The target is a ferritin-like domain-containing protein from Methylorubrum.

Target sequence: MSAPGSLKDVYLDEMKDLWSANDQMTRAVQQLSDQASEPKLKQMLQDAVGGIGKHTDILKSLIEENGGTTSPEHCKGMEGLVTEALKHGIKEAPSDGRLRDVQIIAQYQRMSHYGLAGFGSAAAYAKALGKTDQESKLKTAVSEIYKGDEFASRLAESVERAAA

Starting nanobody, numbered sequentially along the chain: QVQLVESGGGLVQPGGSLRLSCAASGFTISDYAIGWYRQAPGKQRELVARFYNSSLTNYADSVKGRFTISGDNAKNTVYLQMNSLKPEDTAVYYCNAREFFLGLLDDEYYYWGQGTQVTVSS

A model of the two together, with the target as the first chain:
């Protein structure tokens, strides 16, 4: 793999990485939703599968708009996050549903913050490249990820309090 | 301005079929989790099917194999195909939309239709 030669290349590389990351996260989050005990957590995780899919469609559209190839590269960062999420939320999860939910929420938030940083960086690159409409779409994704995280934090407090 | 309009309910004999429609305006259905719920007299509203995107759906156990939820983005409409109907399927069917993230925090992104009656009787 060669180093990027321009900010446009950095931008395209970031979006391709996020595409791979989102595909991996979607599969992990669906599995975690099957293991969630609290109905609101299960609902949040299932909604997130839909929302991550929406964000992936935006990435594909923007890559094409910038003349990039539609060949995503495997995201090793998210691979590590998914491995930890499935370990703690499924393979080695507590049998107590409330403790399991605490672990699932923590792992969801780690994966979602990978996306928060990535989409935020992509939005900044789009801005620097003068691509105002693309920046706007990416900032909307950032706002949506952040709002999902806000709900996850509120739910975590409730579940943690009940488990204490 | 945001609106969900259900249609396609009616009276049908056991074993029959109906197709419910949920036409959305003021938002794009691909941005939302769309659910069909039902409420029989004297019972609580229960989830029947949920559509998140073309590759993810959920069904209540009581309707699996008989009901199919699908979407048509061009018409901004979600459908519930109901086959092999039973008297226990008699209920008012409601369409619900919730934006994937914002709808969990803000009622502005969380909507219900008015409902359509389905009656299954001999």

The structures and binding changes described here all come from computer prediction, with nothing measured in the lab.

## Ser54 to Arg

The first mutant changes the binder's Ser54 to Arg, which is thought to leave it far less able to bind the target. The starting design remains the reference, meaning the best design so far.

Ser54 sits in CDR2 and has no steady contact with the target, yet with Arg the model cannot place the binder reliably. The long, charged side chain may disturb the loop, but the contacts offer no explanation.

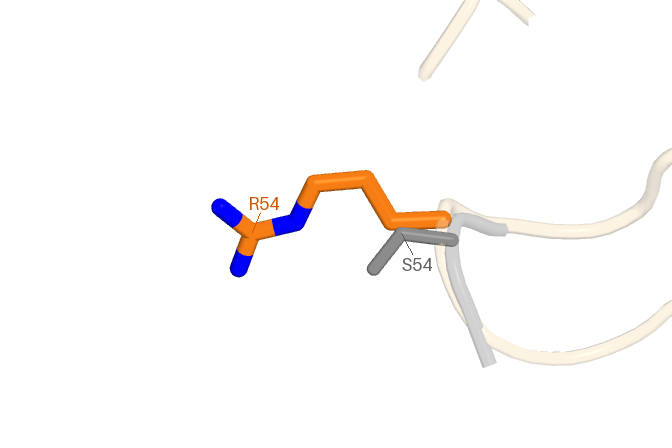
Ser54 to Arg, laid onto the reference pose, with the old side chain gray and the new one orange; target residues, blue in these close-ups, are too distant to appear here. In every panel, a dashed line is a polar contact in that particular model; the description keeps to bonds found in a majority of the models.

## Phe100 to Ser

On this prediction, changing Phe100 to Ser in CDR3 would make binding much weaker, so the reference stands.

The binder's Phe100 lies against the target's Asp47, Gly50 and Gly51. Glycines leave an exposed patch of helix that a flat ring can cover. Serine is probably too small and polar to do that job, and the mutant has no dependable binding position.

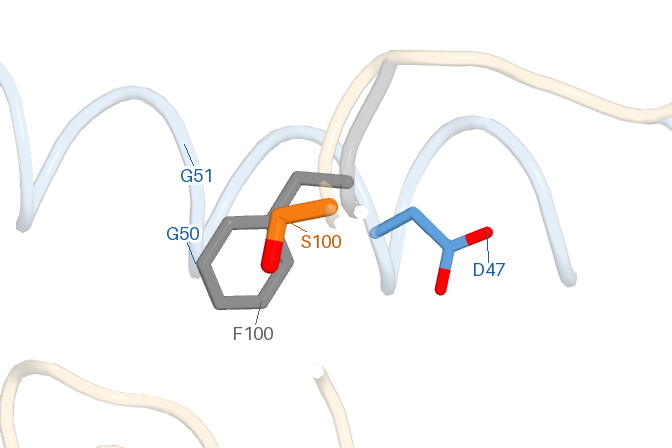
Phe100 to Ser, with the target's Asp47, Gly50 and Gly51.

## Glu99 to Lys

Next, Glu99 in CDR3 becomes Lys. What follows is a predicted improvement in binding, and this mutant becomes the reference.

Glu99 forms a salt bridge with the target's Lys54, but also sits near the target's Glu144, another negative charge. Lys99 makes no steady contact at all. Relief from repulsion may outweigh the lost bridge in this setting, though that need not hold in other backgrounds.

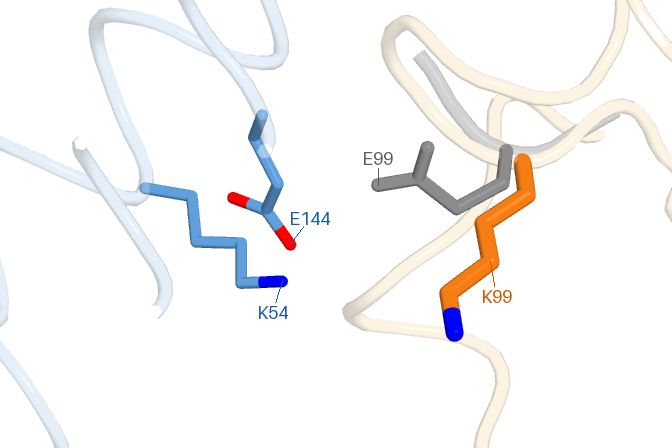
Glu99 to Lys, with the target's Lys54 and Glu144.

## Asn58 to Lys

The Asn58 to Lys mutant is expected to be far less able to bind, and the substitution is not kept.

Asn58, in CDR2, donates or accepts a hydrogen bond with the target's Gln46. With Lys there, no convincing complex emerges. With its present neighbors, the longer side chain may lose that bond without finding a replacement.

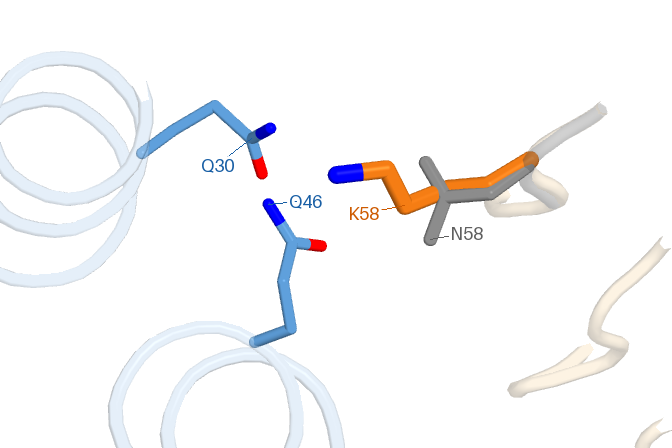
Asn58 to Lys, laid onto the reference pose, with the target's Gln30 and Gln46.

## Asp31 to Asn

Changing Asp31 to Asn in CDR1 would, by prediction, weaken binding sharply. The reference keeps Asp.

In the reference, Asp31 rests against the target's Lys54 and forms a salt bridge with it. Asn has nearly the same shape but no charge, and the binder's placement becomes uncertain. The negative charge therefore seems to be what counts.

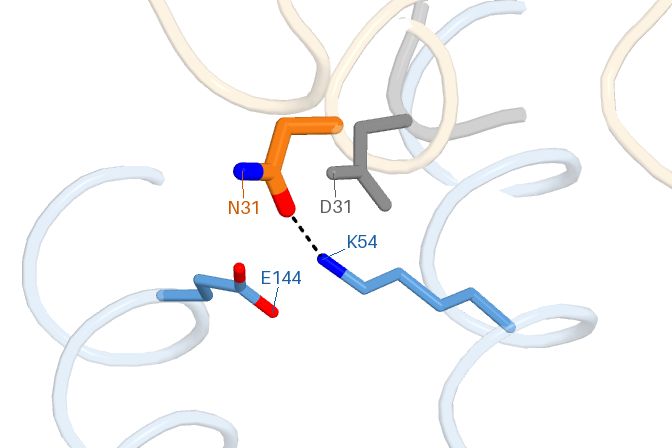
Asp31 to Asn, with the target's Lys54 and Glu144.

## Leu56 to Val

Here Leu56 in CDR2 becomes Val. The computed result is weaker binding, and the reference is unchanged.

Both side chains touch the target's Val49, but other contacts slip. The binder's Asn58 loses its hydrogen bond to Gln46, Phe101 leaves Ala48, and Leu105 leaves Arg154. A shorter side chain may seat the binder a little differently, with effects reaching CDR3.

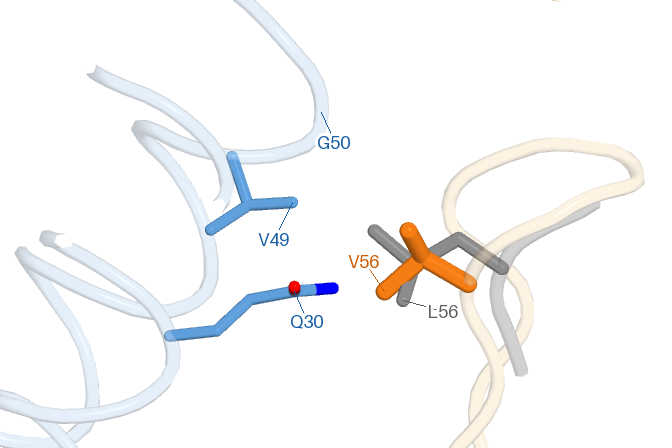
Leu56 to Val, with the target's Gln30, Val49 and Gly50.

## Phe101 to Asn

Replacing Phe101 with Asn is thought to leave the binder much less able to bind, so Phe stays.

This CDR3 ring touches the target's Ala48, Gly51 and His55 on one helical stretch, and Glu144 and Gly148 on another. A small amide is unlikely to fill the space between them, and the model finds no trustworthy arrangement for the mutant.

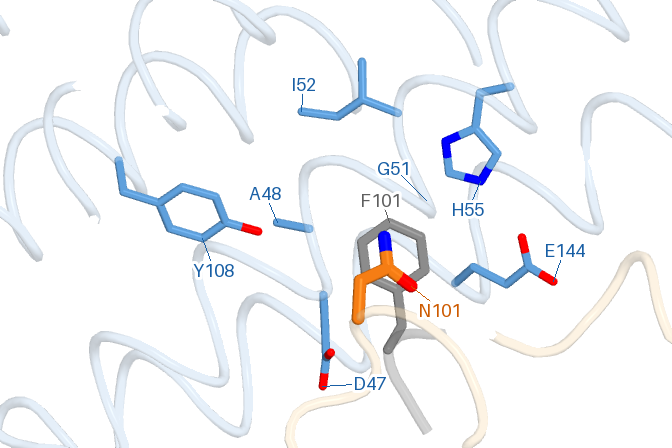
Phe101 to Asn, with target residues including Ala48, Gly51, His55 and Glu144.

## Tyr52 to Ala

On this prediction, Tyr52 to Ala in CDR2 would make binding weaker. It is not carried forward.

The binder's Tyr52 lies across the target's Gln46 and Asp47, whereas Ala only grazes Gly50. The hydrogen bond from the binder's Asn58 to Gln46 also disappears, suggesting that the ring both covers target surface and steadies its neighbors.

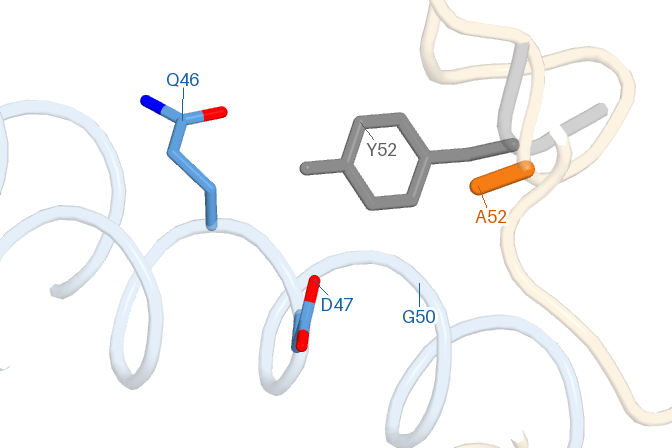
Tyr52 to Ala, with the target's Gln46, Asp47 and Gly50.

## Leu56 to Phe, Asn58 to Lys, Lys99 to Glu

This mutant combines Leu56 to Phe, Asn58 to Lys and Lys99 back to Glu. Predicted binding improves, and all three substitutions enter the reference.

Phe56 keeps the contact with the target's Val49 and also reaches Gln30 and Gln46. Lys58 trades the hydrogen bond for packing against Gln46 and a salt bridge with the target's Asp34. Glu99 now pairs with the target's Lys147. Elsewhere, the binder's Phe100 gains contact with Lys54, while Leu105 loses Lys147 and Glu150.

No single substitution can take the credit from this comparison. Lys58 fared badly alone, and Glu99 had been outdone by Lys, so their effects appear to depend on context.

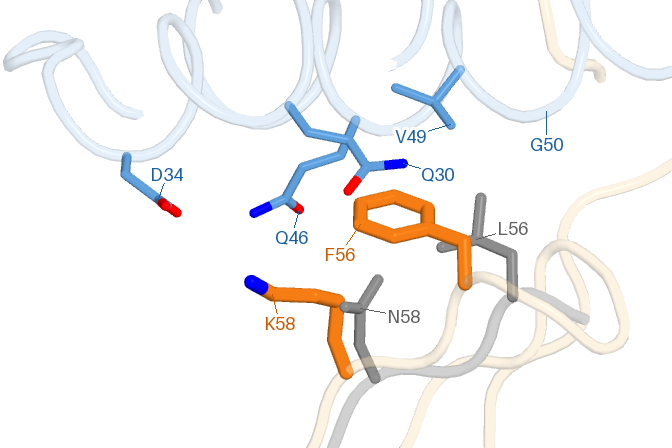
Leu56 to Phe and Asn58 to Lys, with the target's Gln30, Asp34, Gln46, Val49 and Gly50.

## Glu108 to Lys

The Glu108 to Lys mutant is expected to be better able to bind, and it takes over as the reference.

Neither side chain at this CDR3 position holds a steady contact with the target, but the interface shifts. The binder's Tyr52 moves its hydrogen bond from Asp47 to Gln46, and Leu105 regains Lys147. Meanwhile, Lys58 eases off Gln46, Phe101 loses Ala48, and Glu99 again sits near the target's Glu144. These mixed changes do not explain the gain, which may be an indirect effect of charge or loop shape.

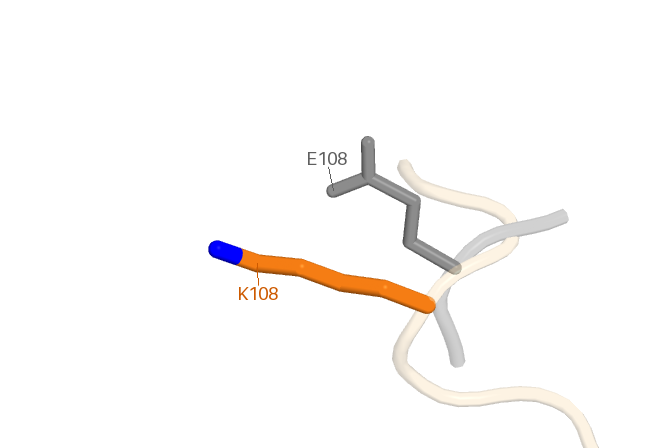
Glu108 to Lys, with no target residue near enough to be drawn.

## Lys58 to Arg, Phe100 to Tyr, Phe101 to Ser

Changing Lys58 to Arg, Phe100 to Tyr and Phe101 to Ser together would make predicted binding far weaker. None is kept.

In the reference, Lys58 only brushes the target's Asp34 and Gln46. Phe100 covers Asp47, Gly50 and Gly51, and Phe101 meets Gly51, His55 and Glu144. The mutant cannot be docked with confidence. Losing the ring at 101 is a plausible cause, given the Asn result, but the three effects cannot be separated.

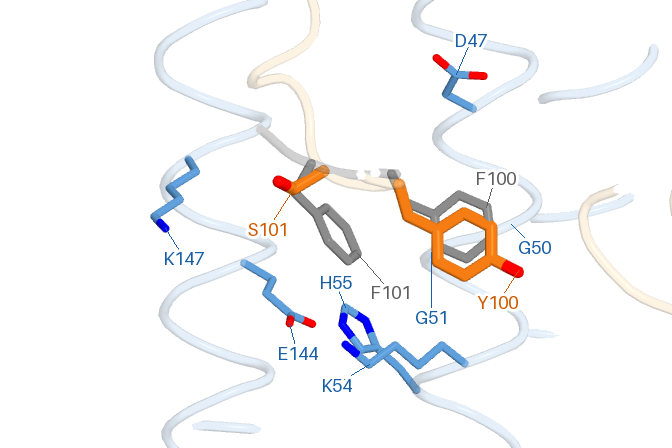
Phe100 to Tyr and Phe101 to Ser, with target residues including Asp47, Gly50, Gly51, His55 and Glu144.

## Phe56 to Leu

Phe56 now returns to Leu on its own. What follows is a large predicted loss of binding, so the reference keeps Phe.

Leu still touches the target's Val49 but no longer reaches Gln30 or Gln46. The binder's Tyr52 and Phe100 also lose their packing against Asp47. This isolates the value of Phe56 in the current background. Together with the Val result, it suggests that the site favors a large hydrophobic side chain.

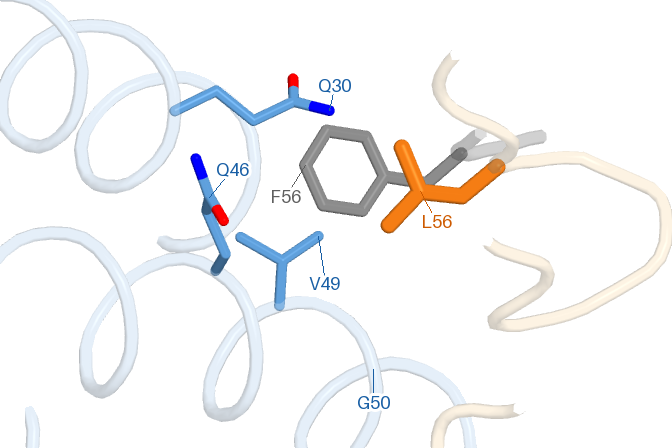
Phe56 to Leu, with the target's Gln30, Gln46, Val49 and Gly50.

## Asp31 to Glu

The Asp31 to Glu mutant is thought to be about as able to bind as the reference, which stays in place.

Glu preserves both the packing and the salt bridge with the target's Lys54. The binder's Lys58 also regains its bridge to Asp34, with no evident net benefit. Set beside the Asn mutant, this suggests that charge matters more than length at position 31.

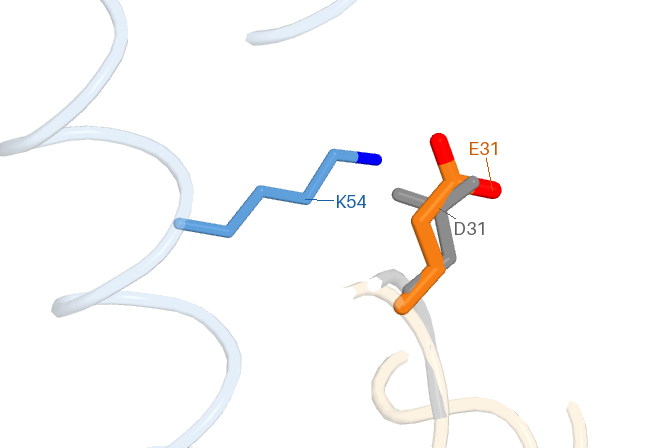
Asp31 to Glu, with the target's Lys54.

## Ser30 to Gly, Phe56 to Leu, Leu105 to Arg

On this prediction, combining Ser30 to Gly, Phe56 to Leu and Leu105 to Arg would make binding much weaker. The reference holds.

Ser30, in CDR1, only skims the target's Lys54, while Phe56 spans Gln30, Gln46 and Val49. Leu105, in CDR3, nestles against the target's Lys147, Phe151 and Arg154, where an Arg could be repelled by the positive charges. The mutant has no reliable pose, but Leu56 alone is already very costly, so the other substitutions cannot be judged.

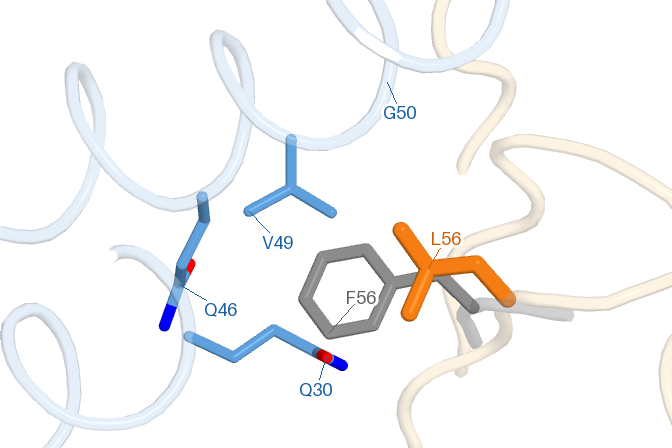
The Phe56 to Leu substitution, with the target's Gln30, Gln46, Val49 and Gly50.

## Tyr52 to His

The binder's Tyr52 becomes His. The computed effect is a severe loss of binding, and Tyr is retained.

Tyr52 packs against the target's Gln46 and Asp47 and hydrogen bonds to Gln46. His packs and bonds only with Asp47, while the binder's Arg50 picks up a hydrogen bond to Gln46. That exchange apparently does not make up for the larger ring. Like Ala, His gives up the packing on Gln46, though the contacts do not explain why it costs more.

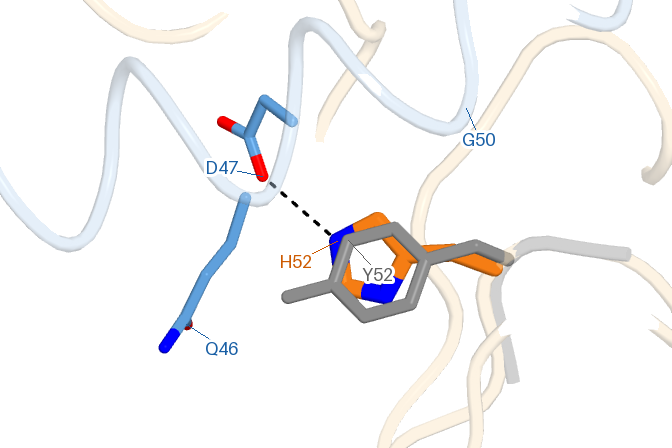
Tyr52 to His, with the target's Gln46, Asp47 and Gly50.

## What this target wants

The best design overall carries Leu56 to Phe, Asn58 to Lys and Glu108 to Lys. It is predicted to bind far better than the starting nanobody, with a confidently modelled interface.

Final sequence: QVQLVESGGGLVQPGGSLRLSCAASGFTISDYAIGWYRQAPGKQRELVARFYNSSFTKYADSVKGRFTISGDNAKNTVYLQMNSLKPEDTAVYYCNAREFFLGLLDDKYYYWGQGTQVTVSS

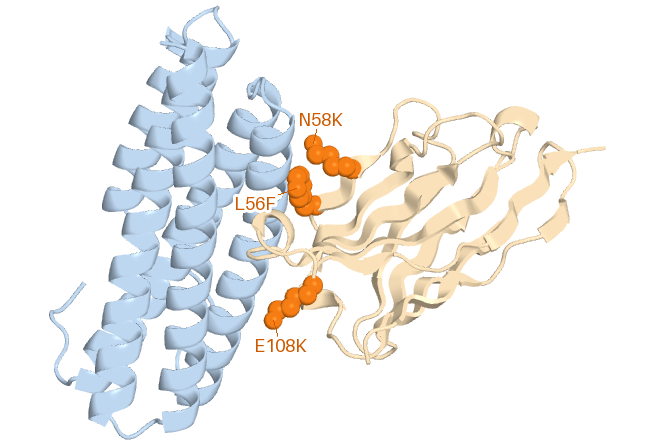
The final complex, with the target pale blue, the binder pale orange and the side chains that differ from the start as orange spheres.

The predictions favor large aromatic side chains laid over the target's helices. In CDR3, that means Phe100 over Gly50 and Gly51, and Phe101 against Gly51, His55 and Glu144. In CDR2, it means Tyr52 on Gln46 and Asp47, and Phe56 across Gln30, Gln46 and Val49. They also favor an acid, Asp or Glu, at binder position 31 facing the target's Lys54.

The binder's Arg98 pairs with the target's Asp47, and Leu102, Leu104 and Leu105 cover a patch that includes Met44, Lys147 and Phe151, though none of these binder residues was varied alone. Lys is preferred to Glu at binder position 108 despite making no steady contact, while the choices at 58 and 99 seem to depend on their surroundings.

The changes to avoid, on these predictions, are smaller side chains at the four aromatic positions, loss of the negative charge at 31, and Arg at binder position 54.